The target is an exonuclease domain-containing protein from Bacillota.

Target sequence: MVKIFMDLEMNPISKNFNIDRNLCRNEVIQIGAVALDDNSSFIGEYEQMVKPQFSIAVASKVFHLTGITSDMVRNGLSFEKAMNDFSNWCDRISGNNPYEIYAWSDNDLIQLQQEMLIKELTYFFDMQFMNVWTDFQYIFCNLLGINAVLSLDKAVQALDMNFTGSQHSALSDAMNTAKLYLMVQNKEAFDKVMQPIKEMMEPSEPIGTQLGSVFNLEMFDFNDN

Starting nanobody (VHH), numbered sequentially along the chain rather than by an antibody scheme: QVQLQESGGGLVQAGGSLRLSCAASGNISSNASYGWYRQAPGKERELVAGIGFRGRTYYADSVKGRFTISRDNAKNTVYLQMNSLKPEDTAVYYCAVYNVIVGRRITINQYWGQGTQVTVSS

Folding the sequences together gives this model.
């Protein structure tokens, strides 16, 4: 089954627009993804700028973190077109077969749901790419035996891995999520890096009881296929 | 639990007008959206018009310019004003609500009315 690792970059909704910011605070401005096949081989990547509807400029903090400029987003696809384009890419890269989506946290799915609601695009809720999500942050923290939320940067740093790219971009963050996934699939490599991480992290109870039916130990048992 | 009640159907001459109403009762979110569907004998049910909670509307090509959807959020009621009716508009018309539950994630539940007959004579 093809595995798609994705990340979103976002920009805050301007207070100048009549939008309930308790319902949705941000808009997607960049989508990044990478795909792995059944053999964990890289088979493609996706990157798309998205034009926000409820802001006139990229916020200064967002520019400093991501390097994304207002001109870059002005030339992006509308949110509706970008969601269709991403869905079509997922179908193409998987050969119209079932696929999984992994994100570092649940926040990206929540962002898409909230933005689809305020833009009255809730018909996307029935599309395949909206219904195959896995929160890899939760899985990763559970494998380490920690009851804390790690940022992607902290997880990469904790495993002494080189971060791909010098700036936070949706594609670079998607690639780093895929690299962490591959690391936990290689049991010898994972065991070698676990010792310093356990020394750095607080002992905690496993958080696995929240994983439900979408997660099983075979997803982390290296090369059981 | 959500319940829908349609009214305003009936028999009308071609070129005439009807206004359908759909009253929703139960726990309806302020973020809910509504649709009007129709089903003629031997045909699939089709979406005729839709309205979102912010007022975005949809119309099937066959009814554009003739039908108008509107809503009254205070009454949880949606309306379909049907003008310049044609015999091919004859169908059972159904109201649907897409109720939104906002938690950490968003869930959308769909509910249907029992339908109201519209018959357009030539």

All structures and binding effects described here are computed predictions, not measurements.

## Step 1: R56F and I108S

The binder's R56, in CDR2, forms a salt bridge with target E80 and hydrogen bonds with K119 and E120. Its I108, in CDR3, rests against target T122 and F125. Substituting both yields a binder predicted to grip far less firmly than its parent, the starting design.

No reliable pose emerges. Losing the charge, the nonpolar contact or both could be responsible, and neither substitution is kept.

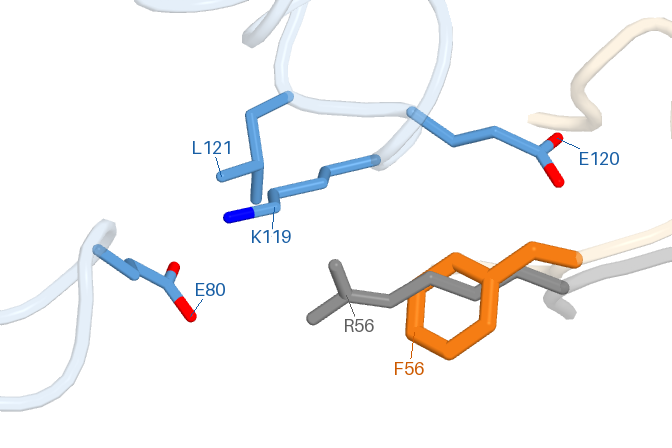
R56F beside target E80, K119 and E120, with the old side chain gray, the new one orange and target residues blue. In every panel, a dashed line is a polar contact in that particular model; the text counts only contacts that most of the models share.

## Step 2: G52A and F53M

In the binder's CDR2, G52 grazes target E120, while F53 lies against L23, L117 and E120 and hydrogen-bonds to E120 through its backbone. The G52A/F53M variant is expected to bind less avidly than the parent.

Its position on the target is uncertain, so crowding at 52 cannot be told apart from loss of the ring at 53. The parent stays.

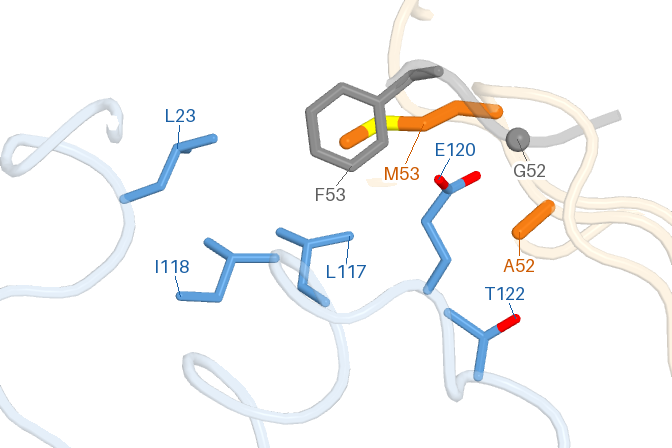
G52A and F53M with target L23, L117 and E120.

## Step 3: F53V

Here only the binder's F53 changes, trading the ring that meets target L23, L117 and E120 for a short branched side chain. F53V is a predicted loss for binding and is dropped.

V53 retains the backbone hydrogen bond but none of the packing. The pose shifts: binder I106 loses target Q113, and framework L47 meets target Y123. Valine is probably too small to seat the loop as the ring does.

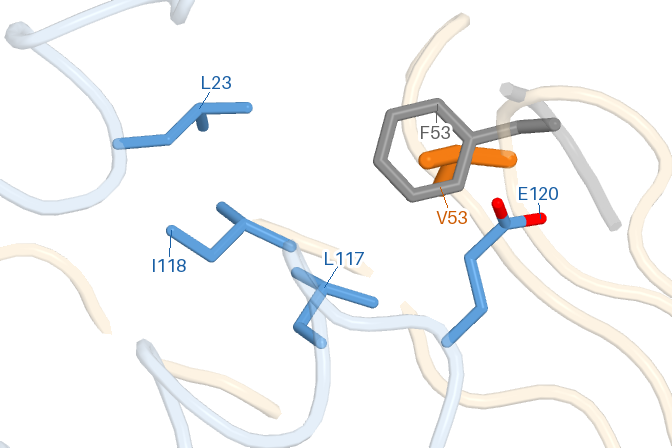
F53V with target L23, L117 and E120.

## Step 4: R104Y

The binder's R104, in CDR3, pairs with target D106 and lies along I110. Following R104Y, the modelled complex shows impaired binding, and the parent stays.

Y104 finds no lasting contact. Arginine offers a positive tip on a long aliphatic stem, which plausibly suits an acid beside a hydrophobic residue better than a neutral ring does.

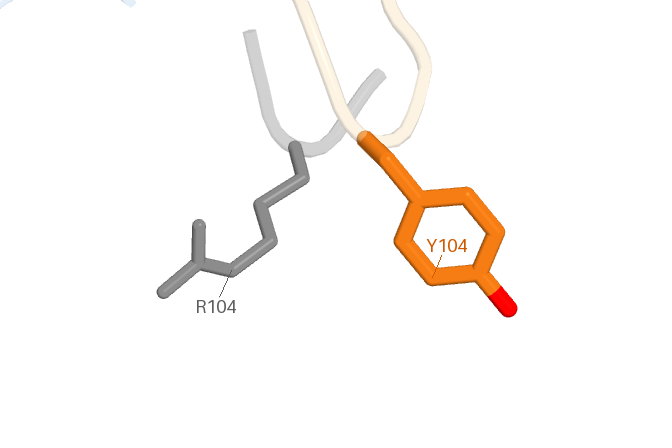
R104Y, with the old binder laid onto the new pose and no target residue near enough to draw.

## Step 5: R56W

Tryptophan replaces the binder's R56, the partner of target E80, K119 and E120. R56W yields a binder predicted to grip about as firmly as the parent, and it is not adopted.

W56 keeps only the backbone hydrogen bond to E120, so the salt bridge appears dispensable. That casts suspicion on I108S in step 1, although phenylalanine need not behave like tryptophan.

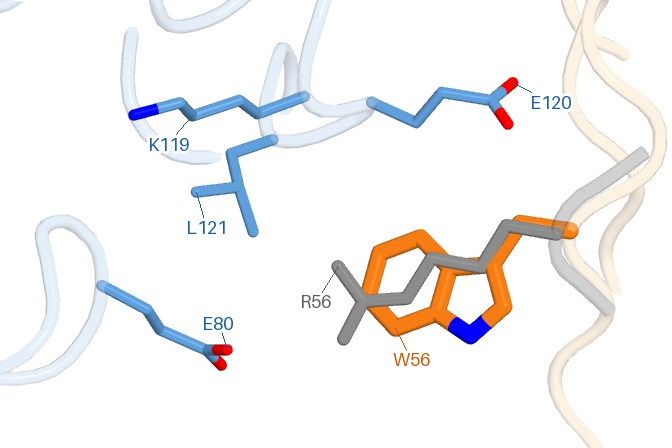
R56W with target E80, K119 and E120.

## Step 6: N31F and R105G

The binder's N31, in CDR1, only brushes target L23 and L117, and its R105, in CDR3, forms a salt bridge with target D106. The N31F/R105G variant is expected to bind about as well as the parent, which is retained.

F31 now leans on L23, while G105 gives up the salt bridge and merely skims target I110 and Q113. An even result can mean that neither substitution matters or that their effects cancel.

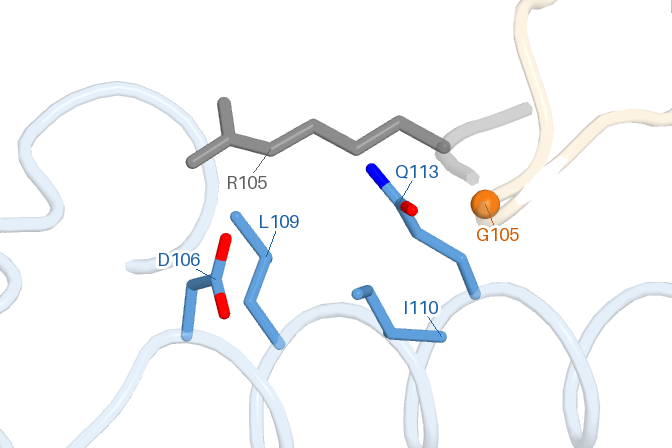
R105G with target D106, I110 and Q113.

## Step 7: R104N and R105S

Both binder arginines that pair with target D106 become small polar residues, which also removes the stem that touches target I110. The combination is a large predicted loss for binding and is discarded.

The variant has no dependable pose. Read with step 4, this suggests that the patch around D106 needs R104, though the share due to R105S is unknown.

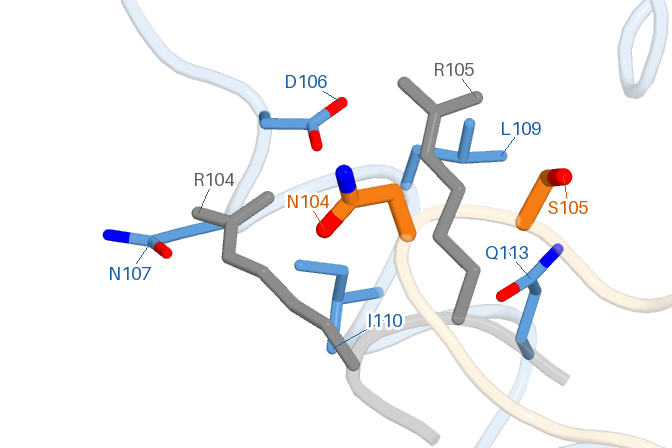
R104N and R105S, laid onto the earlier design's pose, near target D106, N107 and I110.

## Step 8: G52R

The binder's G52, in faint contact with target E120, acquires a long positive side chain. Following G52R, predicted binding is severely impaired, and glycine stays.

Arginine near a glutamate might seem attractive, but no trustworthy pose results. There may be no room for it, or the loop may need a backbone shape that glycine adopts most easily.

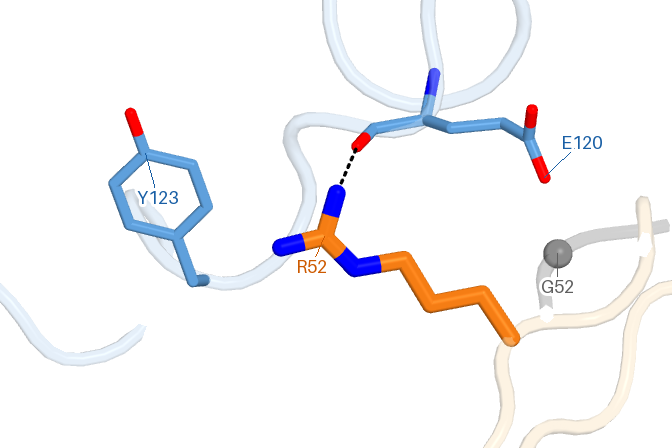
G52R with target E120 and Y123.

## Step 9: R54K and R104K

The binder's R54, in CDR2, hydrogen-bonds to the backbone of target I118 and engages E120, while its R104 meets target D106 and I110. Changing both to lysine yields a binder predicted to grip less firmly than the parent, so both arginines remain.

K54 holds E120 but loses I118, and K104 has no stable partner. Binder V102, R105 and I106 also lose interactions, which new contacts from its L47 and Y98 apparently fail to offset. Since charge is conserved, arginine's reach or hydrogen-bonding geometry probably matters at one or both sites.

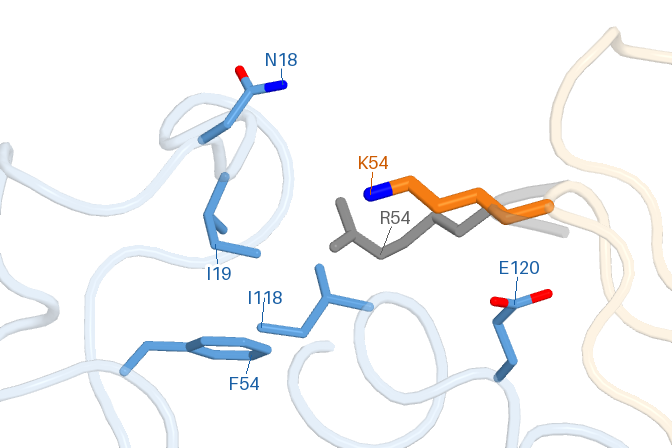
R54K with target N18, I19, I118 and E120.

## Step 10: R105G

The binder's R105, salt-bridged to target D106, now becomes glycine on its own. The R105G variant is expected to bind more avidly than the parent, and it becomes the new parent.

G105 makes only glancing contact with target I110 and Q113, so the contacts do not explain the gain. Glycine may let CDR3 settle with less strain. The result also implies that N31F cancels this benefit in step 6.

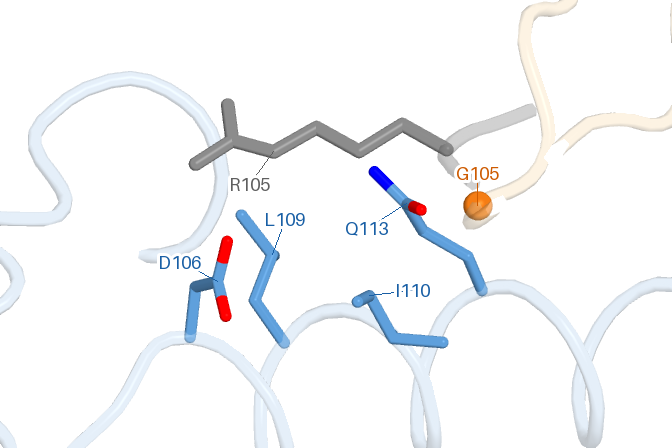
R105G with target D106, L109, I110 and Q113.

## Step 11: N31L and K56 in place of R56

The binder's N31 scarcely reaches target L23 and L117, while its R56 engages target E80, K119 and E120. N31L with R56K is a predicted gain for binding, and both are carried forward.

L31 nestles against both target leucines, whereas F31 in step 6 meets only L23. K56 keeps the E80 salt bridge and the E120 contacts, though the K119 bond is absent in this model. Binder S33 gains a hydrogen bond to target T122, and binder I106 regains contact with target F125. A better hydrophobic fit at 31 is a plausible cause, but neither substitution is tested alone.

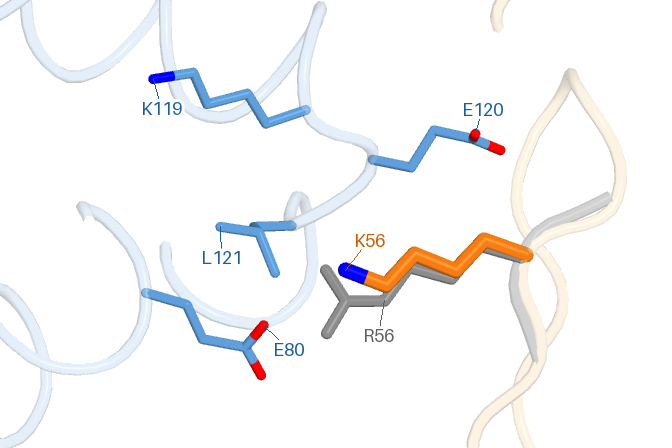
R56K, with the old binder laid onto the new pose, near target E80, K119 and E120.

## Step 12: Y98L

The binder's Y98, in CDR3, has no consistent contact with the target. Following Y98L, the modelled complex shows improved binding, and this variant becomes the parent.

L98 sits against target T122 and Y123. A compact nonpolar side chain seems to fit this surface more readily than the longer, stiffer tyrosine.

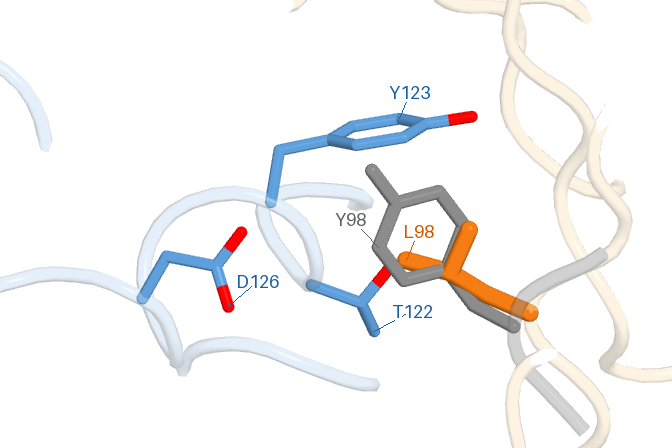
Y98L with target T122, Y123 and D126.

## Step 13: F53Y and I106V

In the current parent, F53 touches only target E120. The binder's I106, in CDR3, lies among target Q113, Q114, L117 and F125, with a backbone hydrogen bond to Q113. F53Y with I106V yields a binder predicted to grip more firmly, and both substitutions are kept.

Y53 reaches L117 as well as E120, and V106 preserves the contacts of isoleucine. The renewed ring contact may help, as may a trimmer side chain at 106, but their contributions cannot be separated.

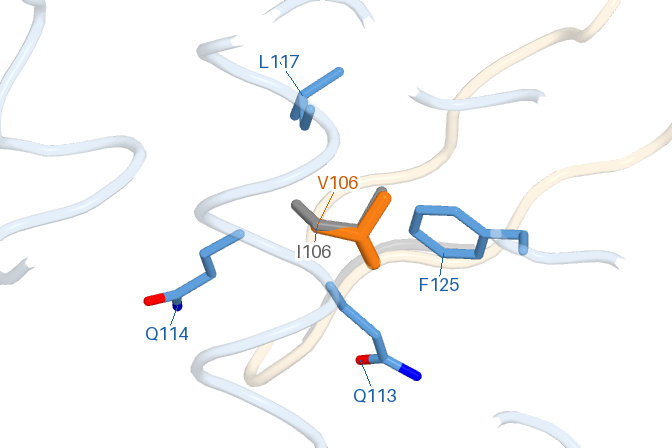
I106V with target Q113, Q114, L117 and F125.

## Step 14: G52S

The binder's G52, still just grazing target E120, takes a small polar side chain. The G52S variant is expected to bind far less avidly than the parent and is rejected.

S52 presses against E120 and hydrogen-bonds to it, but the backbones of binder Y53, R54 and G55 all lose their bonds to that residue. The new bond appears to disrupt the loop's cradle around the glutamate. A need for glycine here also fits the alanine and arginine variants.

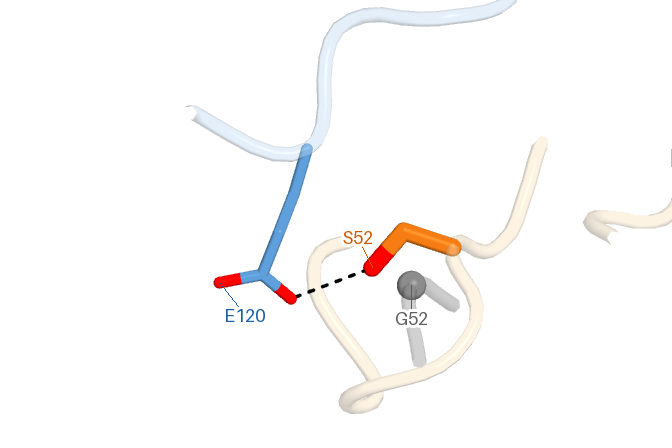
G52S with target E120.

## Step 15: I51D and K56D

In the binder's CDR2, I51 makes no regular target contact, while K56 pairs with target E80 and, in this parent, bonds to both K119 and E120. Turning both into aspartate is a large predicted loss for binding, and the parent stands.

The variant cannot be placed with confidence. Added acids may be repelled by E80 and E120, and a charge at 51 may disturb the nanobody's own packing.

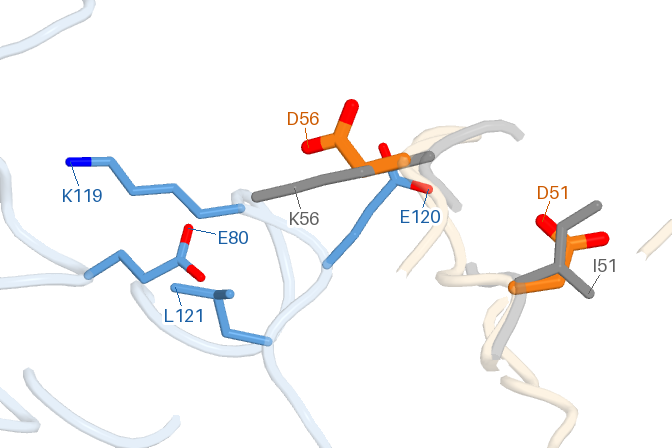
I51D and K56D, laid onto the earlier design's pose, near target E80, K119 and E120.

## Step 16: L98N

The binder's L98, resting on target T122 and Y123, becomes a polar residue of similar size. Following L98N, the modelled complex shows impaired binding, so leucine stays.

N98 hydrogen-bonds to the T122 backbone but loses leucine's packing. Binder Y58 picks up target F124, while binder V106 loses target F125. Together with step 12, this suggests a preference for a compact hydrophobic side chain.

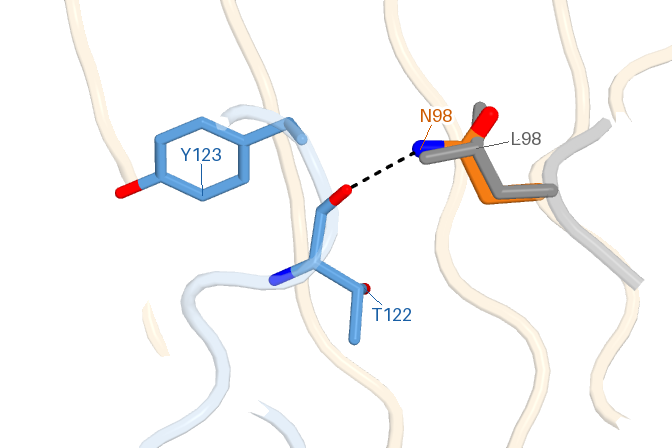
L98N with target T122 and Y123.

## What this target wants

The best design comes from step 13 and carries N31L, F53Y, R56K, Y98L, R105G and I106V. It is predicted to bind far better than the starting design, through a confidently modelled interface.

Final sequence: QVQLQESGGGLVQAGGSLRLSCAASGNISSLASYGWYRQAPGKERELVAGIGYRGKTYYADSVKGRFTISRDNAKNTVYLQMNSLKPEDTAVYYCAVLNVIVGRGVTINQYWGQGTQVTVSS

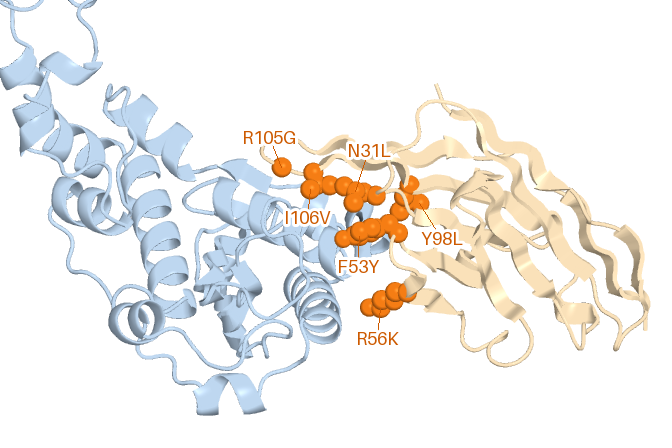
The final complex, with the target pale blue, the binder pale orange and side chains that differ from the start as orange spheres.

The predictions favor a CDR2 whose backbone, from 53 to 56, wraps around target E120, with glycine at 52 and an aromatic ring at 53. Binder R54 adds a salt bridge to E120. Lysine at 56 pairs with target E80, although tryptophan shows that the charge can be spared.

Around this loop, they favor medium-sized nonpolar side chains. Binder L31, V100 and V102 cover the target's L23 and L117 patch, and binder L47, L98, V106 and I108 extend the cover over target T122, Y123 and F125. Arginine is preferred at 104, facing target D106 and I110, while glycine does better than arginine at 105.

They argue against a side chain at 52, a small residue at 53, asparagine or tyrosine at 98, replacing R104, and placing acids at 51 and 56 together. An extra hydrogen bond is a poor trade in these models when it costs backbone bonding or hydrophobic packing.